Mutating a minibinder against a Bifidobacterium IrrE N-terminal-like domain-containing protein

Here is the target, possibly one domain of the full protein: MTYGAMRRAIVGLPVTISSALLPNGLWGCYDNENRVILIDRRLTYTAKRCVLTHELLHWRHGDAGCSNDRSKRERRTRWQTARLLIDPAELALAERMYDDDLWSIADELNVTTQVLTDYRATLNTSPNRIKERFFNA

And here is our starting binder, 79 residues long: MSPEERAAALRRIGSPKARFDAELLEEEIRNGGPTPAARWTPEQRRRYARITRRYLTAMVESGDADEPNIHLYRKDGAQ

In silico complex, binder last:
Amino acid sequence: MTYGAMRRAIVGLPVTISSALLPNGLWGCYDNENRVILIDRRLTYTAKRCVLTHELLHWRHGDAGCSNDRSKRERRTRWQTARLLIDPAELALAERMYDDDLWSIADELNVTTQVLTDYRATLNTSPNRIKERFFNA
Amino acid sequence: MSPEERAAALRRIGSPKARFDAELLEEEIRNGGPTPAARWTPEQRRRYARITRRYLTAMVESGDADEPNIHLYRKDGAQ
């Protein structure tokens, strides 16, 4: 699903998505008080797609304010984002095409290299899957 | 204390958080009371988004990026 299609699919939800110029180093945010998602206007559509998916998951979970949970929630959300955006069959094909070229694989899958890295981290708890992927080139 | 007086008091404090709270209260006054996000008009959505953006900018510029009600998505490796 493209960024544009995603924006159309969520129009009726009680969450506001707005494109804006954000401070340097910041790609997006989620304001849980007002249910507002901001996405940096300068991002590629690939990056916007990844950021919007990530921030929508925070909206769905109602992620507010306890700092003790924050890194755990962020790790969960990163893994869920990656699992939503990456199909394991498409990843296997892309790996056969580009071997270990992270940028080419991420580009083929229409995700950021961070989302691809996050996806692979979920696979590293499953050694059989790593061997299978490695030999399916 | 009236909502208008509370907003003015918050603006006198002038911290990024106090200005954010003042702007939210002023928006509620404009709307005739609290309005659930599901019922916001496109104009209201734009105004709330601008309020959030102003607070976000001020928070990041002050170096106080640990707001519990706002999640920040940073560029990886851009510490």
């Amino acid at each position: 699903m493209t960024y544009g299609a995603m924006r159309r699919a969520i129009v009726g939800l009680p969450v506001t998505i707005s494109s804006a110029l954000l401070p340097n180093g910041l790609w997006g945010c989620y304001d849980n008080e007002n249910r507002v998602i901001l996405i940096d206007r300068r991002l590629t559509y690939t990056a916007k797609r990844c950021v919007l998916t990530h921030e929508l998951l925070h909206w769905r979970h109602g992620d507010a304010g306890c700092s003790n949970d924050r890194s755990k929630r962020e790790r969960r959300t990163r893994w869920q984002t990656a699992r939503l955006l990456i199909d394991p069959a498409e990843l296997a094909l892309a790996e056969r095409m580009y071997d270990d070229d992270l940028w080419s694989i991420a580009d083929e899958l229409n995700v950021t290299t961070q989302v691809l890295t996050d996806y692979r981290a979920t696979l590293n708890t499953s050694p059989n899957r790593i061997k299978e992927r490695f030999f399916n080139a | 204390m009236s909502p208008e007086e509370r907003a003015a008091a918050l603006r006198r404090i002038g911290s990024p958080k106090a200005r954010f709270d003042a702007e939210l209260l002023e928006e509620e006054i404009r709307n005739g009371g609290p309005t659930p996000a599901a019922r916001w008009t496109p104009e209201q959505r734009r105004r709330y988004a601008r309020i959030t953006r102003r607070y976000l900018t001020a928070m990041v510029e002050s170096g106080d990026a640990d707001e519990p009600n706002i999640h920040l998505y940073r560029k990886d490796g851009a510490q």

Let's look at the site. A short binder strand pairs with the target strand running from Trp27 to Asp31. From there, binder His71 reaches target Glu55, His58 and Glu74, while binder Tyr73 lies against target Val51 and His54. The binder's third helix covers a neighbouring, largely hydrophobic patch around target Leu26, Cys29 and Leu38.

Every structure here is generated by a model, and every effect on binding is predicted from those structures, not measured. Mutations are always in the binder, and each mutant is compared with the best design so far, which we call the template.

Introduced into the starting template, L56R, D66A and K75V produce a large predicted loss in binding. Binder Leu56 had rested on target Leu26 and Cys29, Asp66 had a salt bridge to target Arg70, and Lys75 lay against target Trp27. A charge in a greasy patch could be costly, but the mutant has no reliable pose to confirm it.

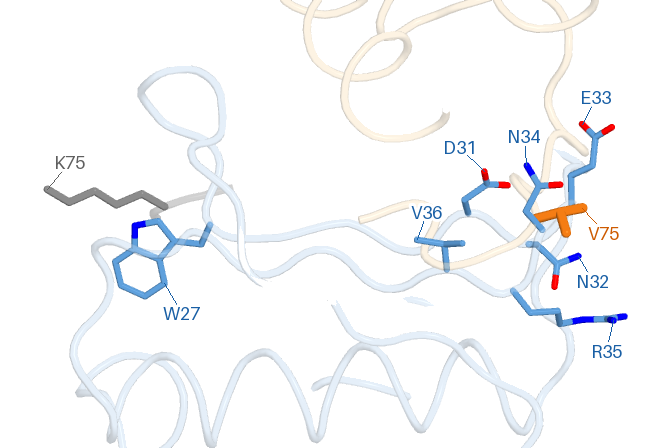
K75V on the template's pose, with the old side chain gray, the new one orange, and target residues including Trp27 and Asp31 blue. Each close-up shows one of several predicted models, with close polar atoms joined by dashes; a bond that most other predictions lack is treated as absent in the text.

The modelled grip of the R53K, N69T, K75M mutant loosens sharply. In the template, these positions hydrogen-bond to the backbone of target Leu21, Asn32 and Gly25, respectively. The substitutions look mild, yet the binder can no longer be placed with confidence, and the contacts don't tell us why.

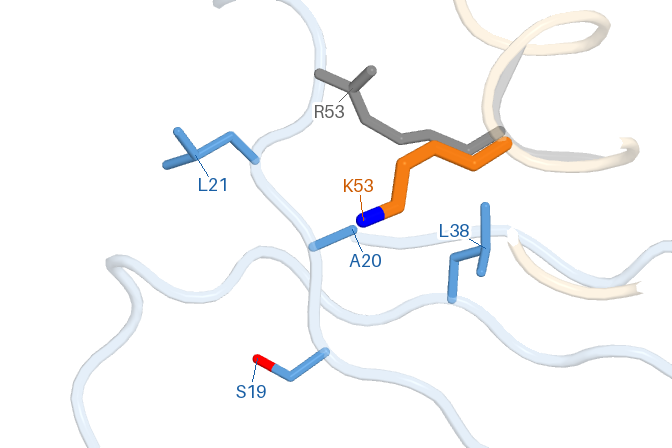
R53K on the template's pose, near target Ala20, Leu21 and Leu38.

Under F20Y and R53F, predicted affinity goes up. Binder position 53 trades its hydrogen bond to the backbone of target Leu21 for packing against target Leu22. Binder Tyr20 now grazes target Asp31, and binder His71 adds packing on target Glu55. An aromatic ring plausibly suits that leucine surface, though the two mutations share the credit. Both go into the template.

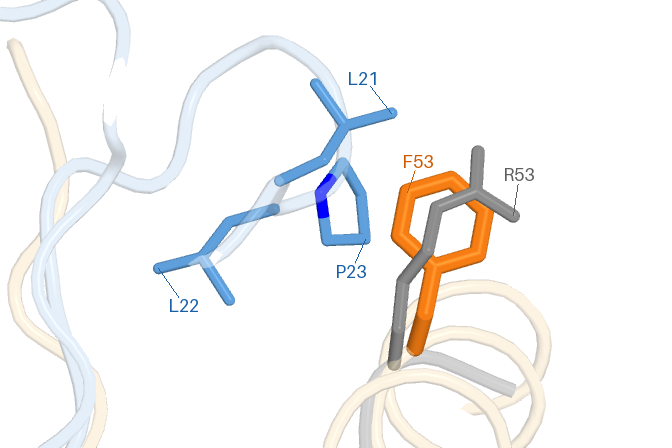
R53F beside target Leu21, Leu22 and Pro23, with the old binder laid onto the new pose.

Added to this template, A38I, A49F and D66H produce no net change in computed binding. The backbone of binder Ile38 bonds to target Thr16, and His66 brushes target Arg70 as the aspartate did. Binder Phe49 gains target Ser18 and Leu38, but binder Thr52 loses that same leucine, so we may simply be exchanging contacts. We keep the template.

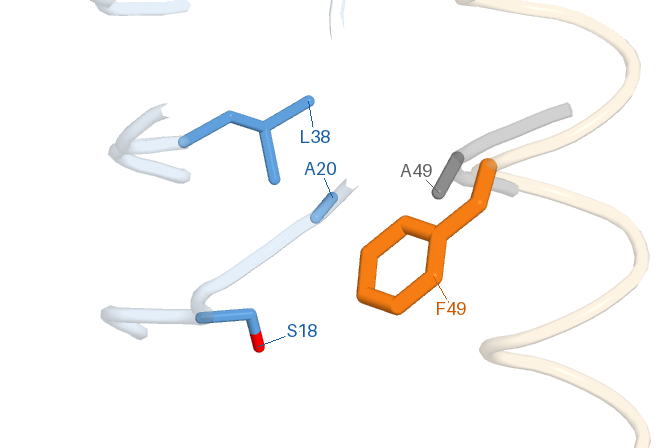
A49F with target Ser18, Ala20 and Leu38.

With A49F, F53Y and E67D, the predicted grip loosens greatly, and no dependable pose emerges. Binder Phe53 had packed against target Leu22, and Glu67 had only skimmed target Cys66. Since Phe49 was just tolerated, suspicion falls on the other two mutations or on the combination.

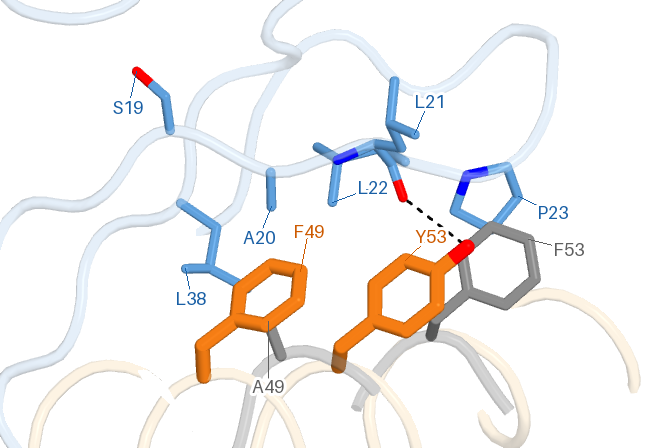
F53Y and A49F with target Ala20, Leu22 and Leu38.

Under F53E, N69H and I70Y, computed affinity falls steeply. The binder sits differently: position 69 loses its backbone bond to target Asn32, position 70 leaves target Asp31, and Glu53 abandons target Leu22 for glancing contacts elsewhere. Disturbing helix and strand together is probably too much.

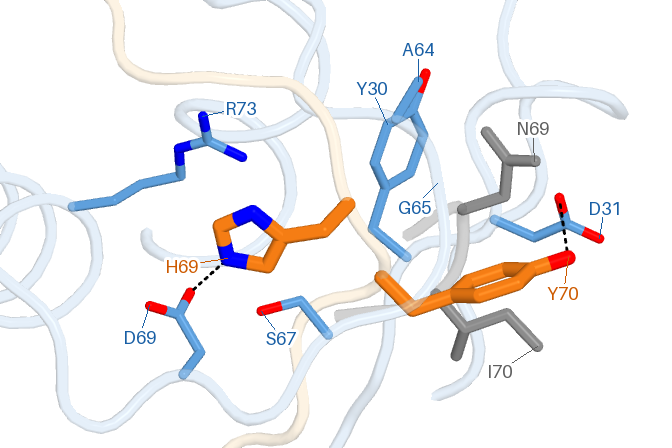
I70Y and N69H with target Tyr30, Asp31 and Gly65.

Introduced together, A65D and H71V produce a large loss in predicted binding. Binder Val71 keeps the backbone pairing with target Tyr30 but cannot make histidine's hydrogen bonds to target Glu55, His58 and Glu74. The binder's backbone gains bonds from Asp65 to target Arg70 and from Pro68 to target Gly65. In this setting, those apparently fail to replace the polar network.

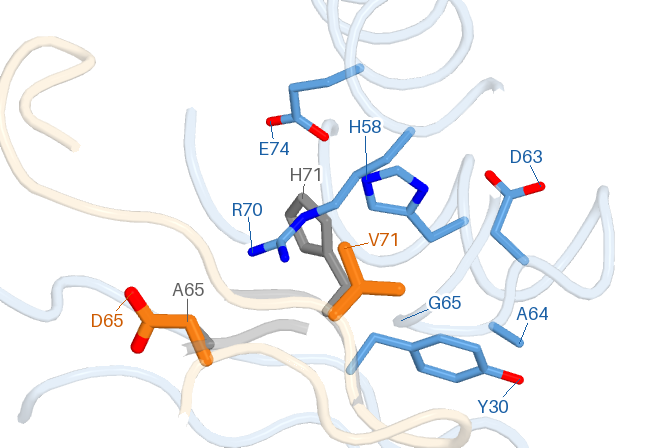
H71V and A65D with target Tyr30, His58, Arg70 and Glu74.

The expected grip of the Y20F, W40R mutant neither tightens nor loosens. Binder Arg40 bonds to target Thr16 and the backbone of Asn34, where tryptophan had no steady contact, and binder Phe20 stays peripheral. Target Glu33 gains a salt bridge with binder Lys17 but also an unfavourable neighbour in binder Asp21, while binder His71 loses target Glu55. These changes seem to cancel, and the template stands.

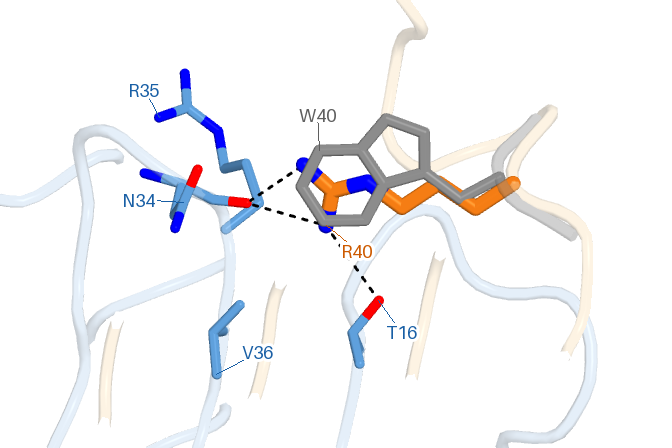
W40R near target Thr16 and Asn34, with the old binder laid onto the new pose.

Under T35S and E67N, predicted affinity drops a long way, leaving no trustworthy pose. Binder Thr35 had no steady contact, and Glu67 hardly reached target Cys66, so the contacts leave this result unexplained.

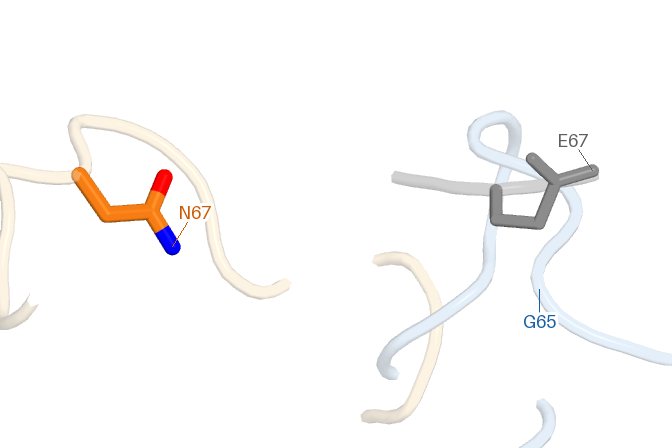
E67N on the template's pose, beside target Gly65.

Put into the template, Y20F, F53D and L56A produce a heavy loss in modelled binding. Binder Asp53 leaves target Leu22 for a salt bridge with target Arg41, Ala56 no longer covers target Leu26 and Cys29, and binder Phe20 makes only light contacts. The pose shifts, and binder His71 loses target Glu55 and Glu74. The helix's hydrophobic side chains may therefore help position the strand too.

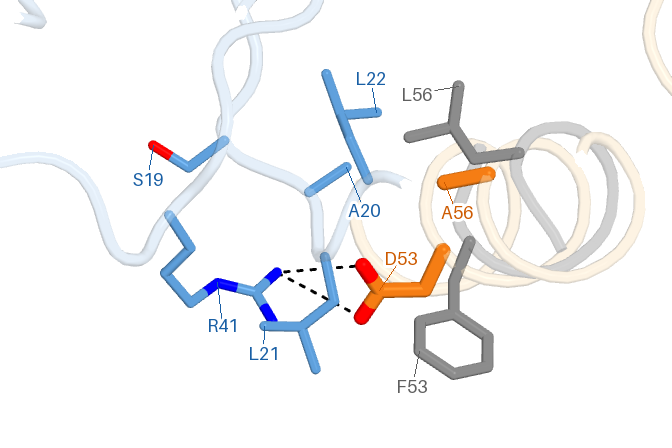
F53D and L56A near target Leu22 and Arg41, with the old binder laid onto the new pose.

The predicted grip of the F53L, D76Y mutant slackens severely, and its placement is uncertain. Leucine keeps binder position 53 hydrophobic but removes the ring that met target Leu22. Tyrosine adds bulk where binder Asp76 just grazed target Gln114. Either could be responsible.

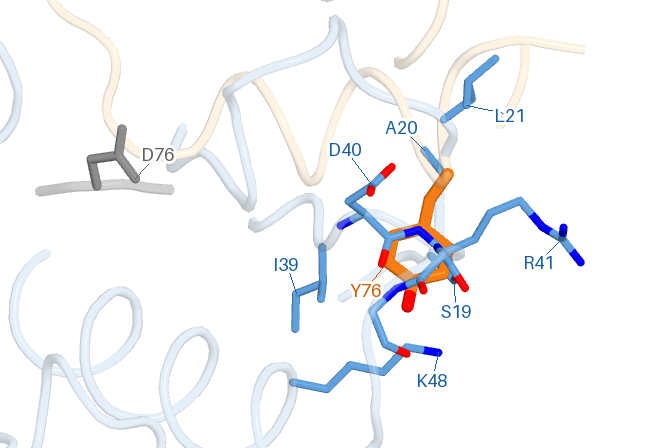
D76Y on the template's pose, with target Asp40, Arg41 and Arg42.

Under A65D, E67D and N69D, computed affinity rises. Binder Asp65 and Asp67 make no steady target contact, and Asp69 keeps the backbone bond to target Asn32 while bringing a like charge near target Glu33. These contacts don't account for the gain. All three aspartates are carried forward in the new template.

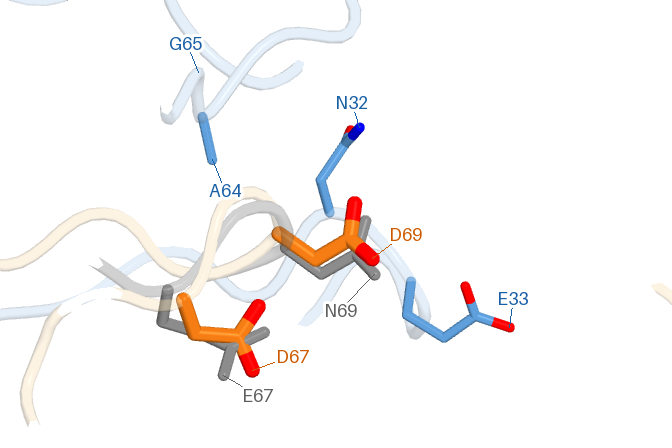
N69D and E67D with target Asn32, Glu33 and Gly65.

Introduced into that template, W40R and H71V leave predicted binding about where it was. Binder Trp40, which by now rests on target Asn34, gives way to an arginine bonding to target Thr16, Asn34 and Arg35. Binder Val71 gives up histidine's side-chain hydrogen bonds, and binder Tyr20 and Arg45 lose bonds too. The arginine may be compensating, although the template has also changed since we last saw valine here. Neither mutation is kept.

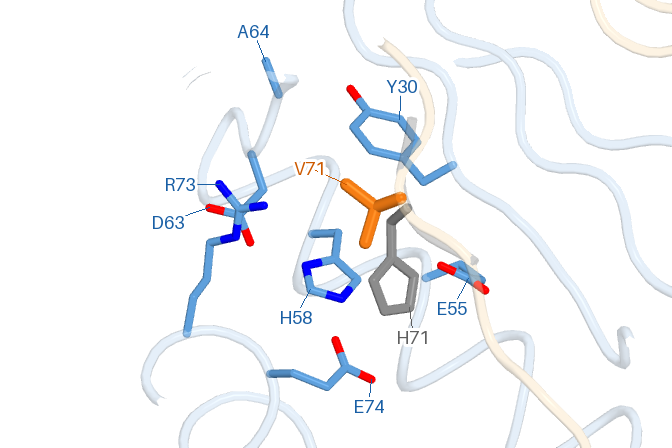
H71V with target Tyr30, Glu55, His58 and Glu74.

With R45E and D76Q, the modelled grip weakens drastically, and there is no credible pose. Binder Arg45 had bonded to the backbone of target Leu13 and Val15, whereas Asp76 scarcely met target Gln114. Glutamate cannot donate hydrogen bonds to backbone carbonyls, which makes the charge reversal a reasonable suspect.

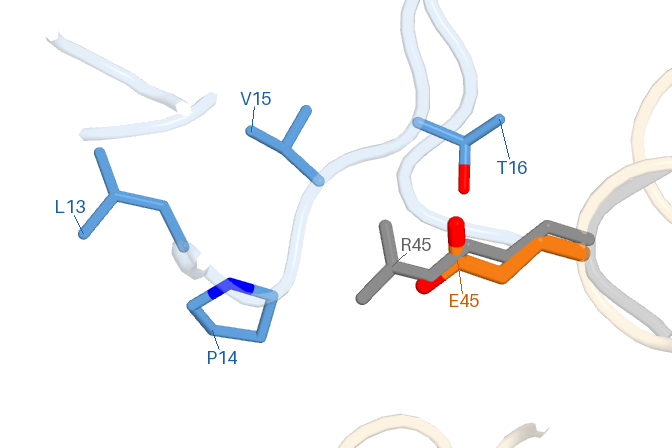
R45E on the template's pose, beside target Leu13, Pro14, Val15 and Thr16.

Under W40R, D69N and H71V, expected affinity holds steady. Again, binder Arg40 gains hydrogen bonds around target Asn34 while binder positions 20, 45 and 71 lose some of theirs. Binder Asn69 keeps the backbone bond to target Asn32 without the like charge beside target Glu33. The outcome matches W40R and H71V alone, so asparagine versus aspartate seems to matter little here. The template is unchanged.

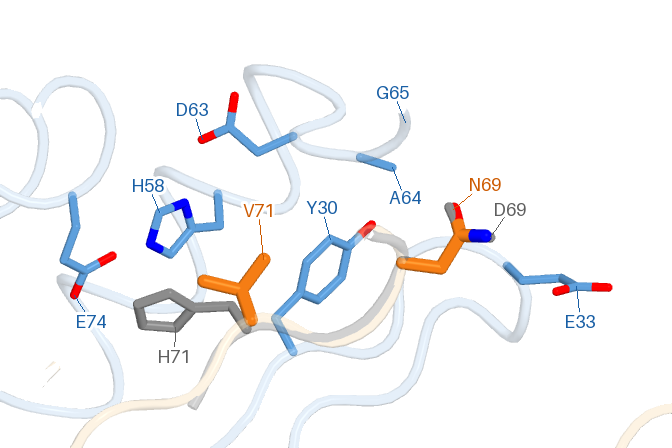
H71V and D69N with target Tyr30, Glu33 and His58.

Brought into the template, A49V and Y73H produce a loss in predicted binding. Binder Val49 settles on target Ser18, which alanine only brushed. Binder His73 preserves the strand pairing and hydrogen-bonds to target Glu55, but loses tyrosine's packing on that residue and on target Trp27. Meanwhile, binder His71 loses its own bond to that glutamate, and binder Arg45 releases the target backbone. Perhaps the smaller ring fills the site less well.

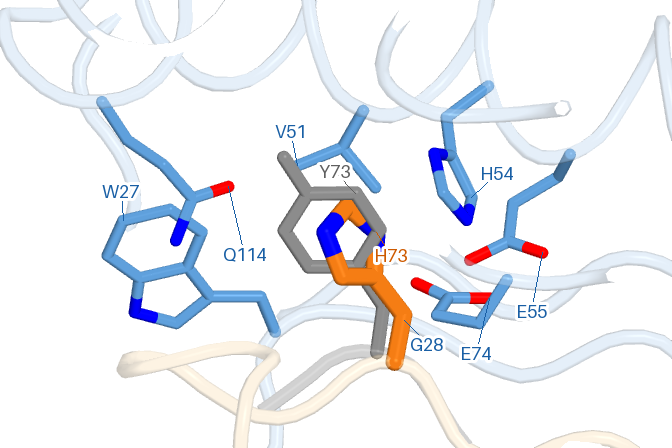
Y73H with target Trp27, Val51, His54 and Glu55.

The computed grip of the I70T, H71K, Y73W mutant loosens dramatically. Binder Ile70 had lain against target Asp31, with His71 and Tyr73 fitted around target Glu55. We have no reliable pose for their replacements, but a flexible lysine and a bulkier ring may fit poorly, even with acidic target residues nearby.

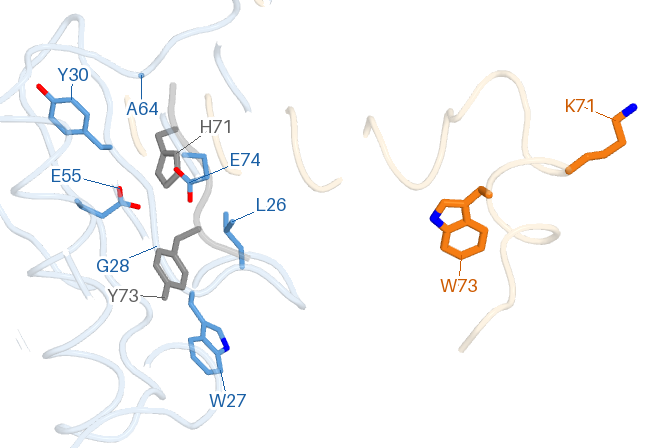
H71K and Y73W on the template's pose, with target Trp27, Tyr30, Glu55 and Glu74.

Under R45H, D69W and K75H, predicted affinity goes far down. The binder adopts another pose, with His45 moving from target Leu13 and Val15 to target Arg8, and Trp69 lying against target Arg75 and Trp79. The backbone bonds to target Asn32 and Gly25 both disappear, suggesting that the new packing is a poor substitute for securing the strand at each end.

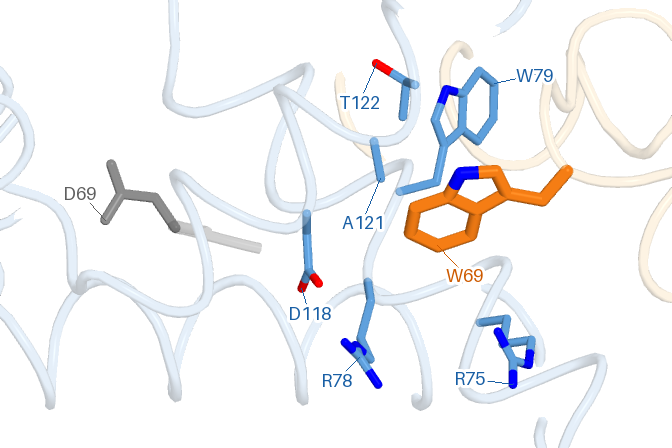
D69W near target Arg75, Trp79 and Ala121, with the old binder laid onto the new pose.

The best design, then, carries F20Y, R53F, A65D, E67D and N69D. It is predicted to bind far better than the start, and its interface is modelled with confidence. Here is its sequence: MSPEERAAALRRIGSPKARYDAELLEEEIRNGGPTPAARWTPEQRRRYARITFRYLTAMVESGDDDDPDIHLYRKDGAQ

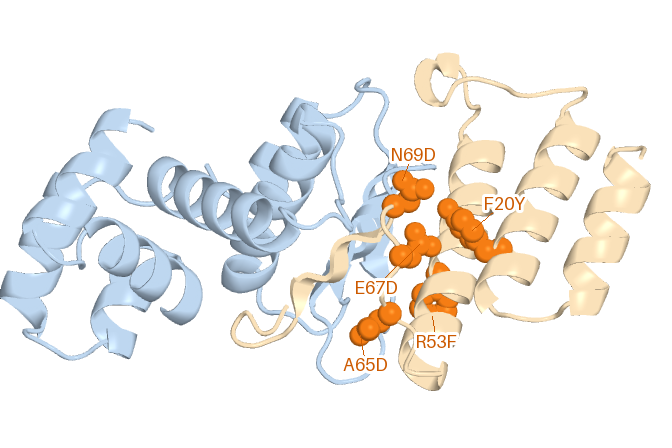
The whole final complex, with the target pale blue, the binder pale orange, and side chains that differ from the start as orange spheres.

So what does this target want? The predictions favor a binder strand paired with target Trp27, Gly28 and Tyr30, flanked by backbone bonds from binder positions 69 and 75. On that strand, they favor Tyr73 against target Trp27, Val51 and His54, and His71 among target Glu55, His58 and Glu74. Valine at binder position 71 breaks even only alongside Arg40, in the later template.

On the binder's third helix, they favor large hydrophobic side chains: Phe53 on target Ala20, Leu22 and Leu38, and Leu56 on target Leu26 and Cys29. Around these sit hydrogen-bonding groups, with binder Tyr20 and Thr52 meeting target Asp31 and Asn34, and binder Arg45 reaching the target backbone. Aspartates at binder positions 65, 67 and 69 are favored as a group, for reasons the contacts don't reveal.

Because the mutations came in combinations, the warnings are tentative. Still, the predictions argue against charging or shrinking the helix's hydrophobic pair, reversing the charge at binder position 45, and replacing several side chains in and around the strand at once.